# Changing a minibinder against a bacterial amidase

An aspartate on a target loop stands out at this site, forming salt bridges with both an arginine and a lysine of the starting binder. The target is an N-acetylmuramoyl-L-alanine amidase domain-containing protein from Bacillota, and the 65-residue minibinder meets it mainly through helix 3. All structures and binding effects here come from computation, not measurement.

Target sequence: MALYTLNDVEYLAKVSNANRITLHWSASDYNTAFNDYHLNIMGNGDIISYHDNFDVKLANTSMRNTGNIGITLACCVDASVWKDGSCDFGTYPPTDAQIETMAQVIAAICKAKGWDADYDHVKTHAEWAAIDGYSIYDNDPDMRWDLLQVPQEKGNGGDILRGKANWYLQN

Starting binder: MRRRFMTIEELEEIKESLPEEHRERFEELLREYERYVRRYEAGQSSAAQRLYMALDKILMFLEEL

This is the structural model for those sequences.
Amino acid sequence: MALYTLNDVEYLAKVSNANRITLHWSASDYNTAFNDYHLNIMGNGDIISYHDNFDVKLANTSMRNTGNIGITLACCVDASVWKDGSCDFGTYPPTDAQIETMAQVIAAICKAKGWDADYDHVKTHAEWAAIDGYSIYDNDPDMRWDLLQVPQEKGNGGDILRGKANWYLQN
Amino acid sequence: MRRRFMTIEELEEIKESLPEEHRERFEELLREYERYVRRYEAGQSSAAQRLYMALDKILMFLEEL
Repeated sequence: MALYTLNDVEYLAKVSNANRITLHWSASDYNTAFNDYHLNIMGNGDIISYHDNFDVKLANTSMRNTGNIGITLACCVDASVWKDGSCDFGTYPPTDAQIETMAQVIAAICKAKGWDADYDHVKTHAEWAAIDGYSIYDNDPDMRWDLLQVPQEKGNGGDILRGKANWYLQN
Repeated sequence: MRRRFMTIEELEEIKESLPEEHRERFEELLREYERYVRRYEAGQSSAAQRLYMALDKILMFLEEL
């Protein structure tokens, strides 16, 4: 398990064959890292990984695991999402440090790959669930709703994170 | 075209059909899945994310046998 800098992330992206990024929250506390993701962003913004390359196939995005870089926020152990799209983030909401670090990580990967942080390259798990026809609401056993929202801003979590990442990519 | 949610009973039946050399690893994966199923059934809706990932790990393991 290693602590990575943004420069490390850029390098790992550069040498990889990955073609997209999927964004998650882990449904954990702030201090639990999982080997199911390429990168874990802890509650304080630290970037932690069990992996030294982005080409390893990991089971974090069903049907989308090949060519994917899975990035997660360690948070949201007790979050709930309802049919109207509203979210109670619980006692471990995504922190400001996590949101800003995730945006910077996306930007570092996009810089290395020559991508814009756009919808084609960067999606949340909830956005994939909508495409794949999984329910993203409570009470469905196929629910995949992570990062449908973030507590920091009104709007779609994926749009917010892509927008922040594009700002970092340009500045 | 989505896979339906697999029950613990269905997965236990699959375990019993595996060669002995794979059963220990399958049991580890199944215990992880059961943990999140129990949390989800107890009302922790966020556990759904963990249980889908745990199921995906089981299915990838079976695919690679």

Each round changes the best design so far, which is replaced only when a variant scores above it.

## Round 1: A48Y and K57I

Q: Binder Ala48 rests on target Met143, while binder Lys57 pairs with target Asp36 and touches Ala59. What do tyrosine and isoleucine do here?

A: The variant scores far below the start and is dropped. It cannot be placed reliably on the target. Crowding by tyrosine or loss of the salt bridge could be responsible.

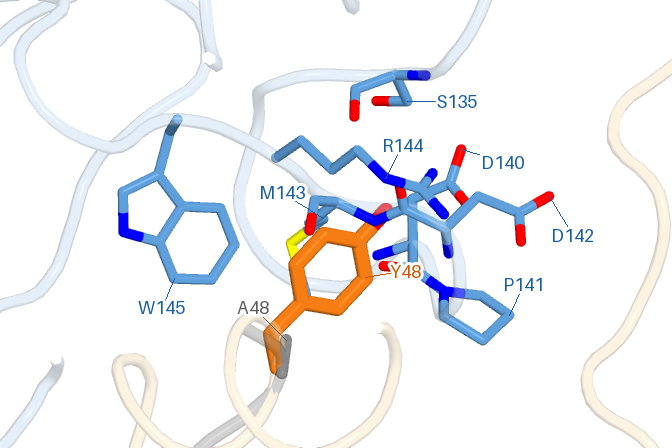
A48Y laid onto the earlier pose near target Met143 and Trp145, with the old side chain gray, the new one orange and target residues blue. Here and below, any dashes link polar atoms that lie close in one sampled model; the description keeps to bonds found in a majority of the models.

## Round 2: S46P and A47V

Q: Binder Ser46 hydrogen-bonds to the backbone of target Val77, and binder Ala47 has no consistent partner. How do proline and valine fare?

A: They are predicted to impair binding and are discarded. No dependable pose emerges. Proline lacks a backbone NH and valine favors helices less than alanine, so either may disturb this stretch.

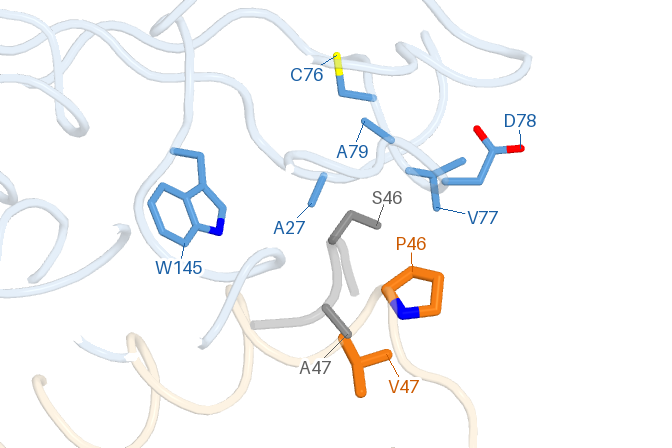
S46P and A47V near target Val77 and Ala79.

## Round 3: R2V and Q44L

Q: Binder Arg2 lies against target Tyr134, and binder Gln44 hydrogen-bonds to target Val77's backbone. What if both become hydrophobic?

A: The pair is predicted to be neutral and is not kept. Neither new residue holds a contact, but binder Arg3 moves against target Tyr134, perhaps compensating.

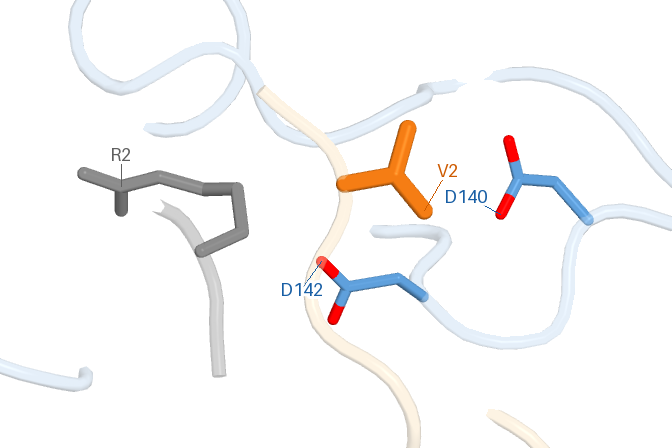
R2V near target Asp140 and Asp142, with the old binder laid onto the new pose.

## Round 4: S46P and Q49A

Q: Binder Ser46 bonds to target Val77's backbone, while binder Gln49 hydrogen-bonds to target Trp25 and touches Trp145 and Asp146. What follows from proline and alanine?

A: The variant is predicted to bind far more weakly and is dropped. Its pose is uncertain. Alanine probably cannot reach glutamine's partners, although proline may share the blame.

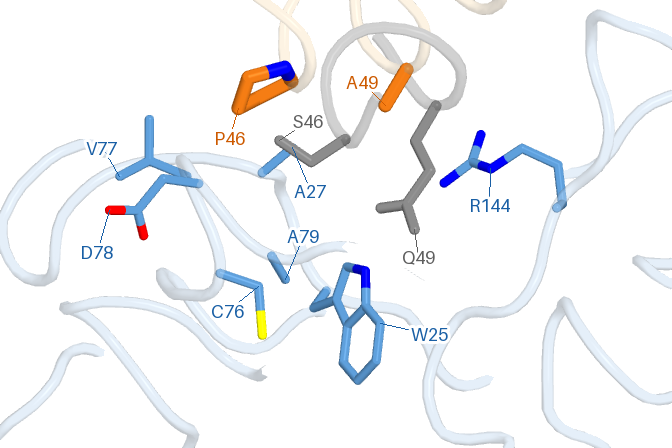
S46P and Q49A near target Trp25 and Val77.

## Round 5: S45D and K57Y

Q: Binder Ser45 hydrogen-bonds to target Asp138, and binder Lys57 meets target Asp36 and Ala59. How do aspartate and tyrosine compare?

A: They are predicted to be strongly deleterious, so the start stays. With no trustworthy pose, one can only infer that adding an acid and removing a base suits these target aspartates poorly.

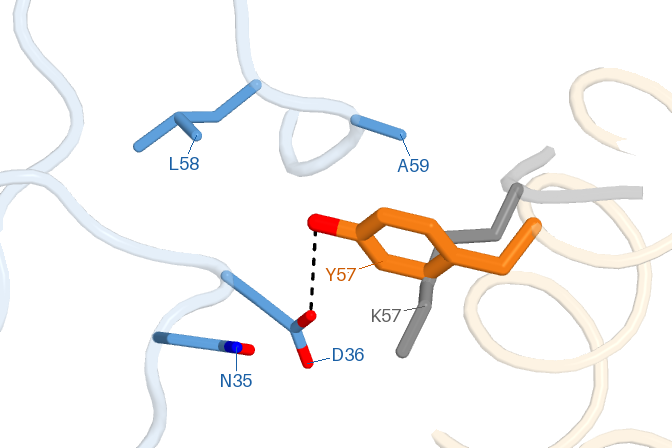
K57Y near target Asp36 and Ala59.

## Round 6: F5L and A47M

Q: Binder Phe5, in the opening loop, leans on target Pro141, while binder Ala47 lacks a partner. What do leucine and methionine bring?

A: The design scores above the start, and both changes carry forward. Leu5 only grazes target Pro141, Met47 brushes target Ala27 and Val77, and binder Arg2 gains contact with target Asp142. These modest contacts do not clearly explain the gain.

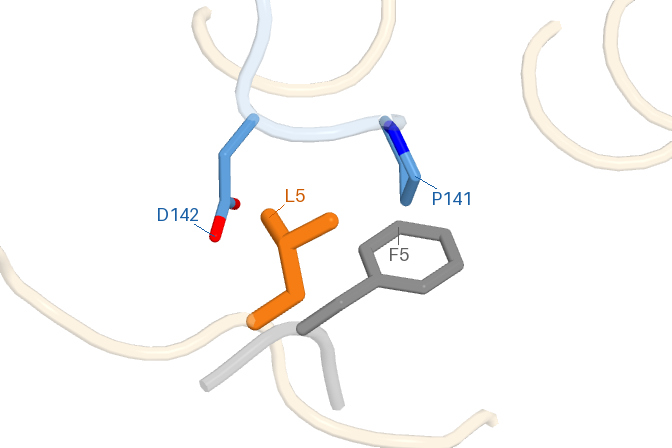
F5L beside target Pro141 and Asp142.

## Round 7: Y52D

Q: Binder Tyr52, on helix 3, now rests against target Arg144. What happens when aspartate replaces it?

A: The change is predicted to improve binding and is kept. Asp52 lightly touches target Ser62, His125 and Tyr134, while binder Gln49 loses its bond to target Trp25. A small acid may suit this polar patch, near an arginine, better than a bulky ring.

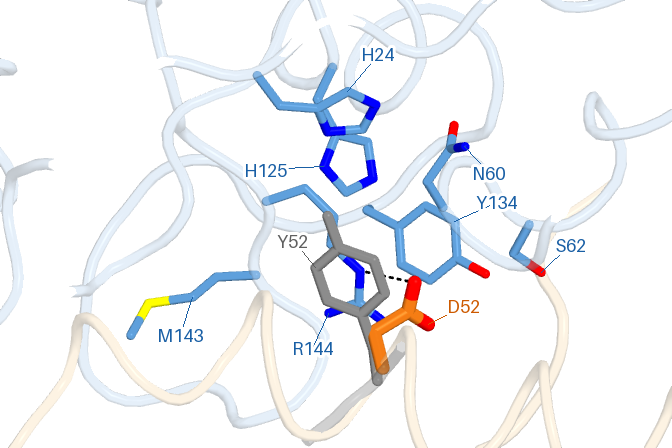
Y52D among target Ser62, His125, Tyr134 and Arg144.

## Round 8: S46A and D56N

Q: Binder Ser46 bonds to target Val77's backbone, and binder Asp56 touches target Ala59 and Ser62 and hydrogen-bonds to Asn65. How do alanine and asparagine fare?

A: The variant scores level with the best design so far and is set aside. Ala46 makes a backbone-to-backbone hydrogen bond with target Ala79. Asn56 keeps the old partners and bonds to target Ala59's backbone, and binder Met60 reaches target Asn65. Gains and losses may cancel.

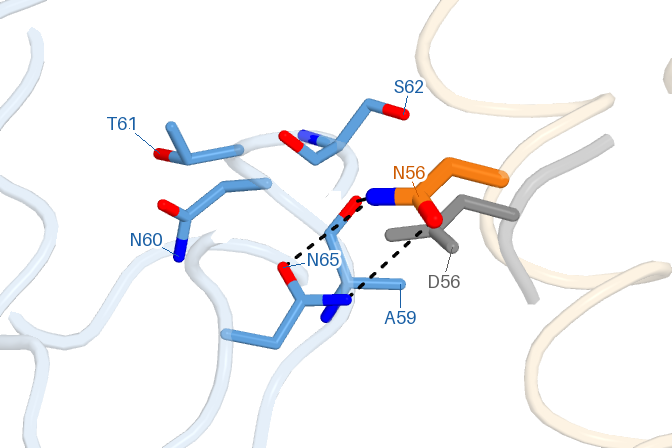
D56N near target Ala59, Ser62 and Asn65.

## Round 9: R3L and M53V

Q: Binder Arg3 hydrogen-bonds to target Ser62, and binder Met53 lies across target Asp36, Tyr37 and Asn60. What do leucine and valine do?

A: Together they are predicted to be beneficial, and both stay. Leu3 settles against target Met63 and Tyr134, Val53 touches target Asp36, and binder Asp56 gains a bond to target Ser62's backbone. Leucine's hydrophobic packing is a plausible cause, but neither change is isolated.

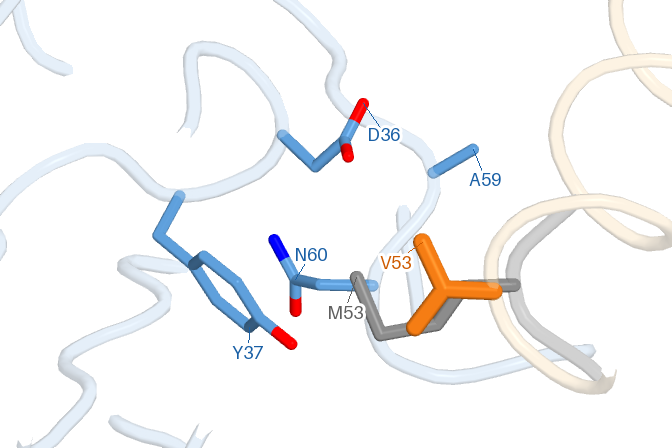
M53V beside target Asp36, Tyr37 and Asn60.

## Round 10: D56N and E64D

Q: Binder Asp56 touches target Ala59 and bonds to Asn65 and Ser62's backbone, while binder Glu64 just reaches the target's Lys57. What comes of asparagine and aspartate?

A: Predicted binding is about unchanged, and the pair is not adopted. Asn56 shifts its backbone partner to target Ala59, Asp64 forms a salt bridge with target Lys57, and binder Met60 meets target Asn65. A bridge near the helix end may be too exposed to add much.

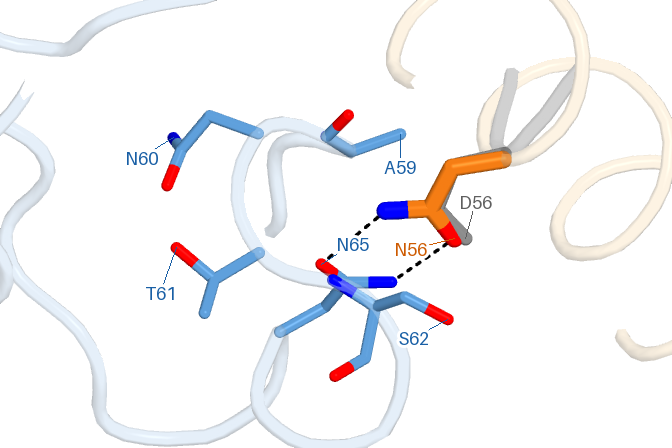
D56N alongside target Ala59, Ser62 and Asn65.

## Round 11: S45Y

Q: Binder Ser45 now hydrogen-bonds to target Ser80. What does tyrosine do in its place?

A: It is predicted to be neutral, so serine stays. Tyr45 skims target Trp145, and binder Arg4 gains contact with target Tyr134 and Arg144, possibly offsetting the lost bond.

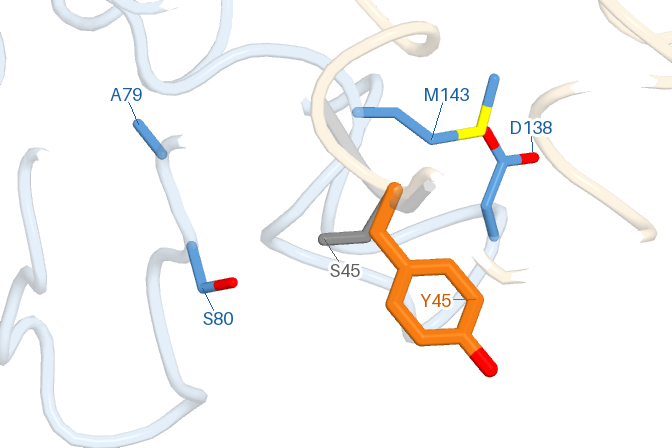
S45Y near target Ser80, Asp138 and Met143.

## Round 12: S46A

Q: Binder Ser46 bonds to target Val77's backbone and touches Asp78. How does alanine fare alone?

A: It scores about even with the best design so far and is not kept. Ala46 sits loosely by target Val77, Ala79 and their neighbors, and binder Gln44 also loses its bond to Val77. These hydrogen bonds appear dispensable.

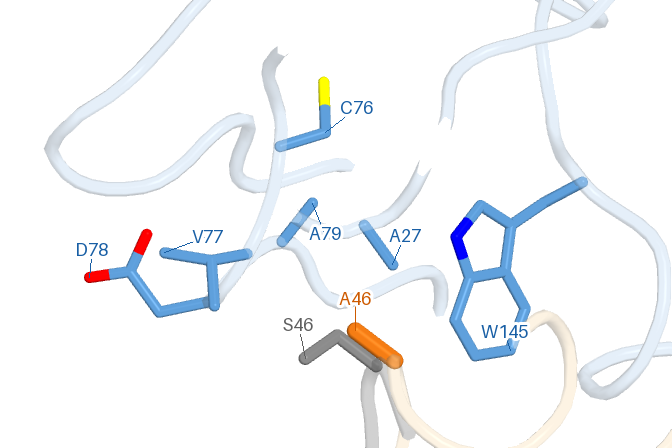
S46A among target Val77, Asp78, Ala79 and Trp145.

## Round 13: A48V, Q49E, D56N and E64D

Q: Binder Ala48 touches target Met143, and binder Gln49 touches target Ala27 and Asp146. Binder Asp56 meets target Ala59, Ser62 and Asn65, and binder Glu64 grazes target Lys57. What if they become valine, glutamate, asparagine and aspartate?

A: The design is predicted to bind more tightly, and all four carry forward. Val48 rests on target Trp145. Glu49 hydrogen-bonds to target His24, Tyr37 and His125 and touches Ser26, despite lying near the similarly charged Asp146. Binder Asp52 also bonds to target His125, while Asn56 and Asp64 repeat their round 10 contacts.

Those last two changes are neutral in round 10, so the gain probably involves glutamate's hydrogen-bond network, valine's packing or both.

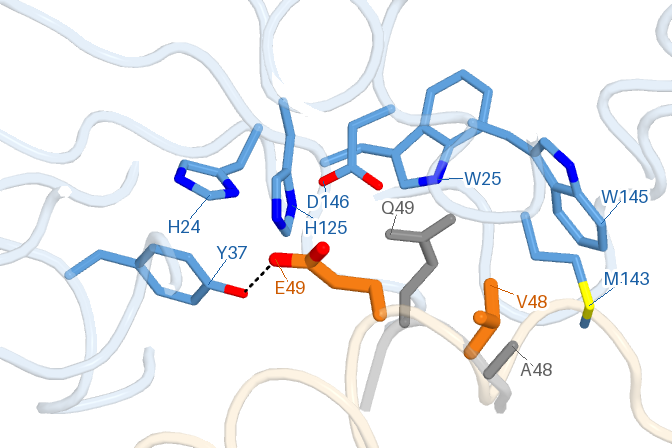
Q49E and A48V among target His24, Tyr37, His125 and Trp145.

## Round 14: R2P and S46A

Q: Binder Arg2 brushes target Asp132, Gly133 and Pro141, while binder Ser46 bonds to target Val77's backbone and touches Ala79. How do proline and alanine compare?

A: The variant scores much the same and is set aside. Pro2 grazes target Gly133 and Asn139, and Ala46 still touches target Ala79. Neither old side chain seems to contribute much.

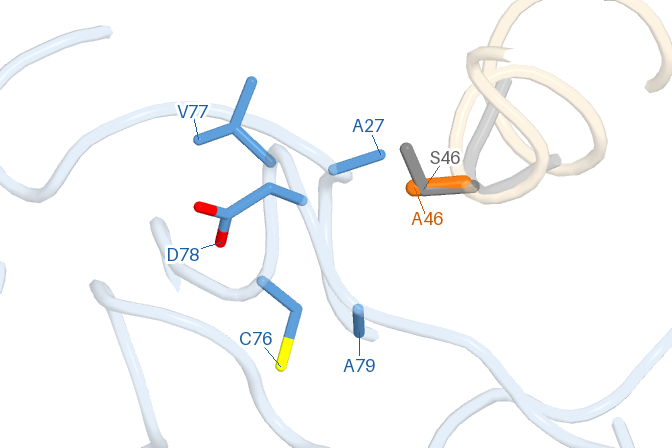
S46A beside target Val77 and Ala79.

## Round 15: K57R and M60Q

Q: Binder Lys57 pairs with target Asp36 and touches Ala59, and binder Met60 covers target Lys57, Leu58, Ala59 and Asn65. What do arginine and glutamine do?

A: They are predicted to impair binding and are dropped. Arg57 preserves the salt bridge. Gln60 touches target Lys57 and bonds to Asn65 but leaves Leu58 and Ala59. Binder Leu3 and Leu5 also lose target Tyr134 and Ile136. Reduced hydrophobic packing is a likely cause, though either change could contribute.

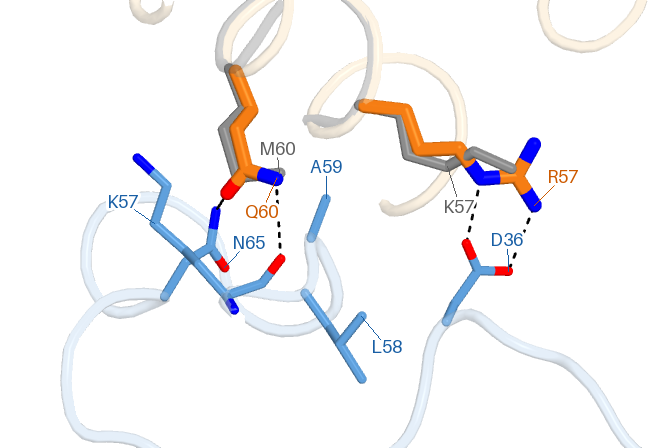
M60Q and K57R near target Asp36, Leu58, Ala59 and Asn65.

## Round 16: R2I, R50E, L51A and V53L

Q: Binder Arg50 pairs with target Asp36, bonds to Tyr37 and Ser26's backbone, and touches Ala27 and Phe34. Binder Val53 meets target Asp36 and Asn60, binder Arg2 makes only glancing contacts, and Leu51 has no steady ones. What if Arg50 becomes glutamate, alongside R2I, L51A and V53L?

A: The variant scores far below the best design so far and is discarded. No reliable pose is found. Repulsion between Glu50 and target Asp36 is the leading suspect, but the other changes may matter too.

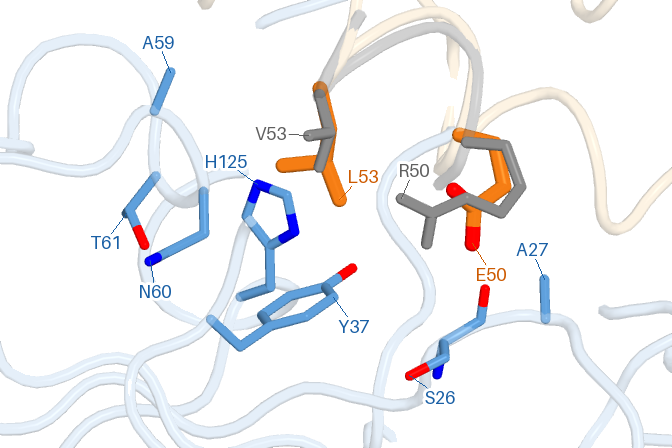
R50E and V53L laid onto the earlier pose near target Ser26, Tyr37 and Asn60.

## Round 17: L5R, V37A, D52R and N56G

Q: Binder Leu5 touches target Ile136, binder Asp52 bonds to target His125, and binder Asn56 bonds to target Ala59 and Asn65. Binder Val37, on helix 2, has no regular partner. What follows from arginines at 5 and 52, alanine at 37 and glycine at 56?

A: The set is predicted to be strongly deleterious and is dropped. Arg5 pairs with target Asp142, but Arg52 sits beside the positive target Arg144, and Gly56 only skims target Ala59. Charge repulsion, lost hydrogen bonds and a helix loosened by glycine may all contribute.

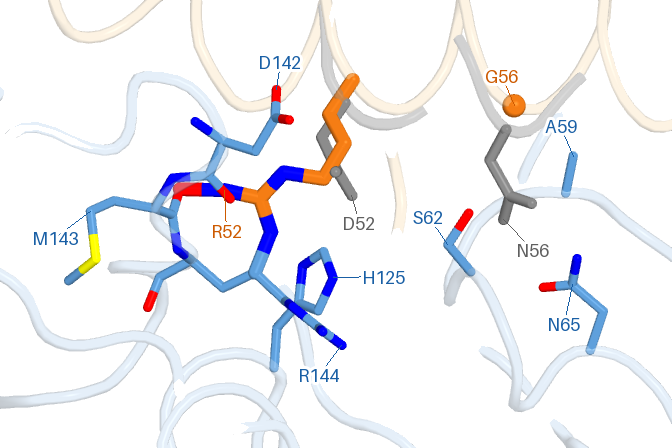
D52R and N56G near target Ala59, Asn65, His125 and Arg144.

## The resulting design

The overall best comes from round 13. It carries R3L, F5L, A47M, A48V, Q49E, Y52D, M53V, D56N and E64D, scores far above the start and has a confidently predicted interface.

Final binder: MRLRLMTIEELEEIKESLPEEHRERFEELLREYERYVRRYEAGQSSMVERLDVALNKILMFLEDL

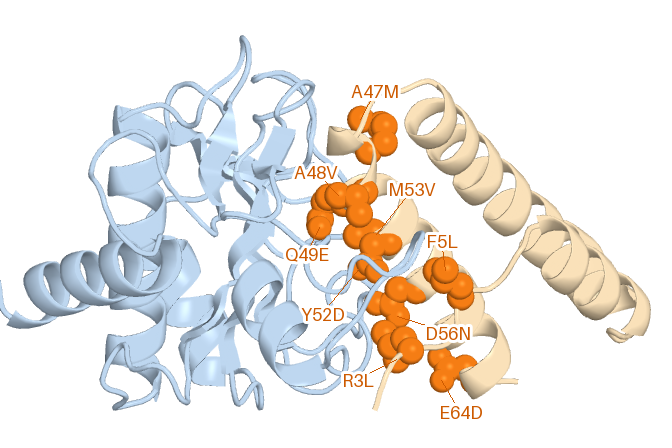
The whole final complex, with the target pale blue, the binder pale orange and side chains that differ from the start as orange spheres.

## What this target wants from a binder

The predictions favor a charged core on helix 3. Binder Arg50 and Lys57 supply positive charges for target Asp36, while acids at binder positions 49 and 52 hydrogen-bond into the patch formed by target His24, Tyr37 and His125. Binder position 56 accepts aspartate or asparagine to bond with target Asn65.

Around this core they favor hydrophobic binder side chains: valine at 48 against target Trp145, valine at 53 by target Asp36 and Asn60, methionine at 60 over target Leu58 and Ala59, and leucines at 3 and 5 on target Met63, Tyr134 and Ile136. Binder positions 2, 44 and 64 appear tolerant, as do 45 for tyrosine and 46 for alanine.

They disfavor designs with proline at 46, tyrosine at 48, alanine at 49, reversed charge at 50 or 52, glycine at 56, an uncharged residue at 57 or glutamine at 60. Each warning rests on combined changes, and only Y52D is predicted to improve binding in isolation.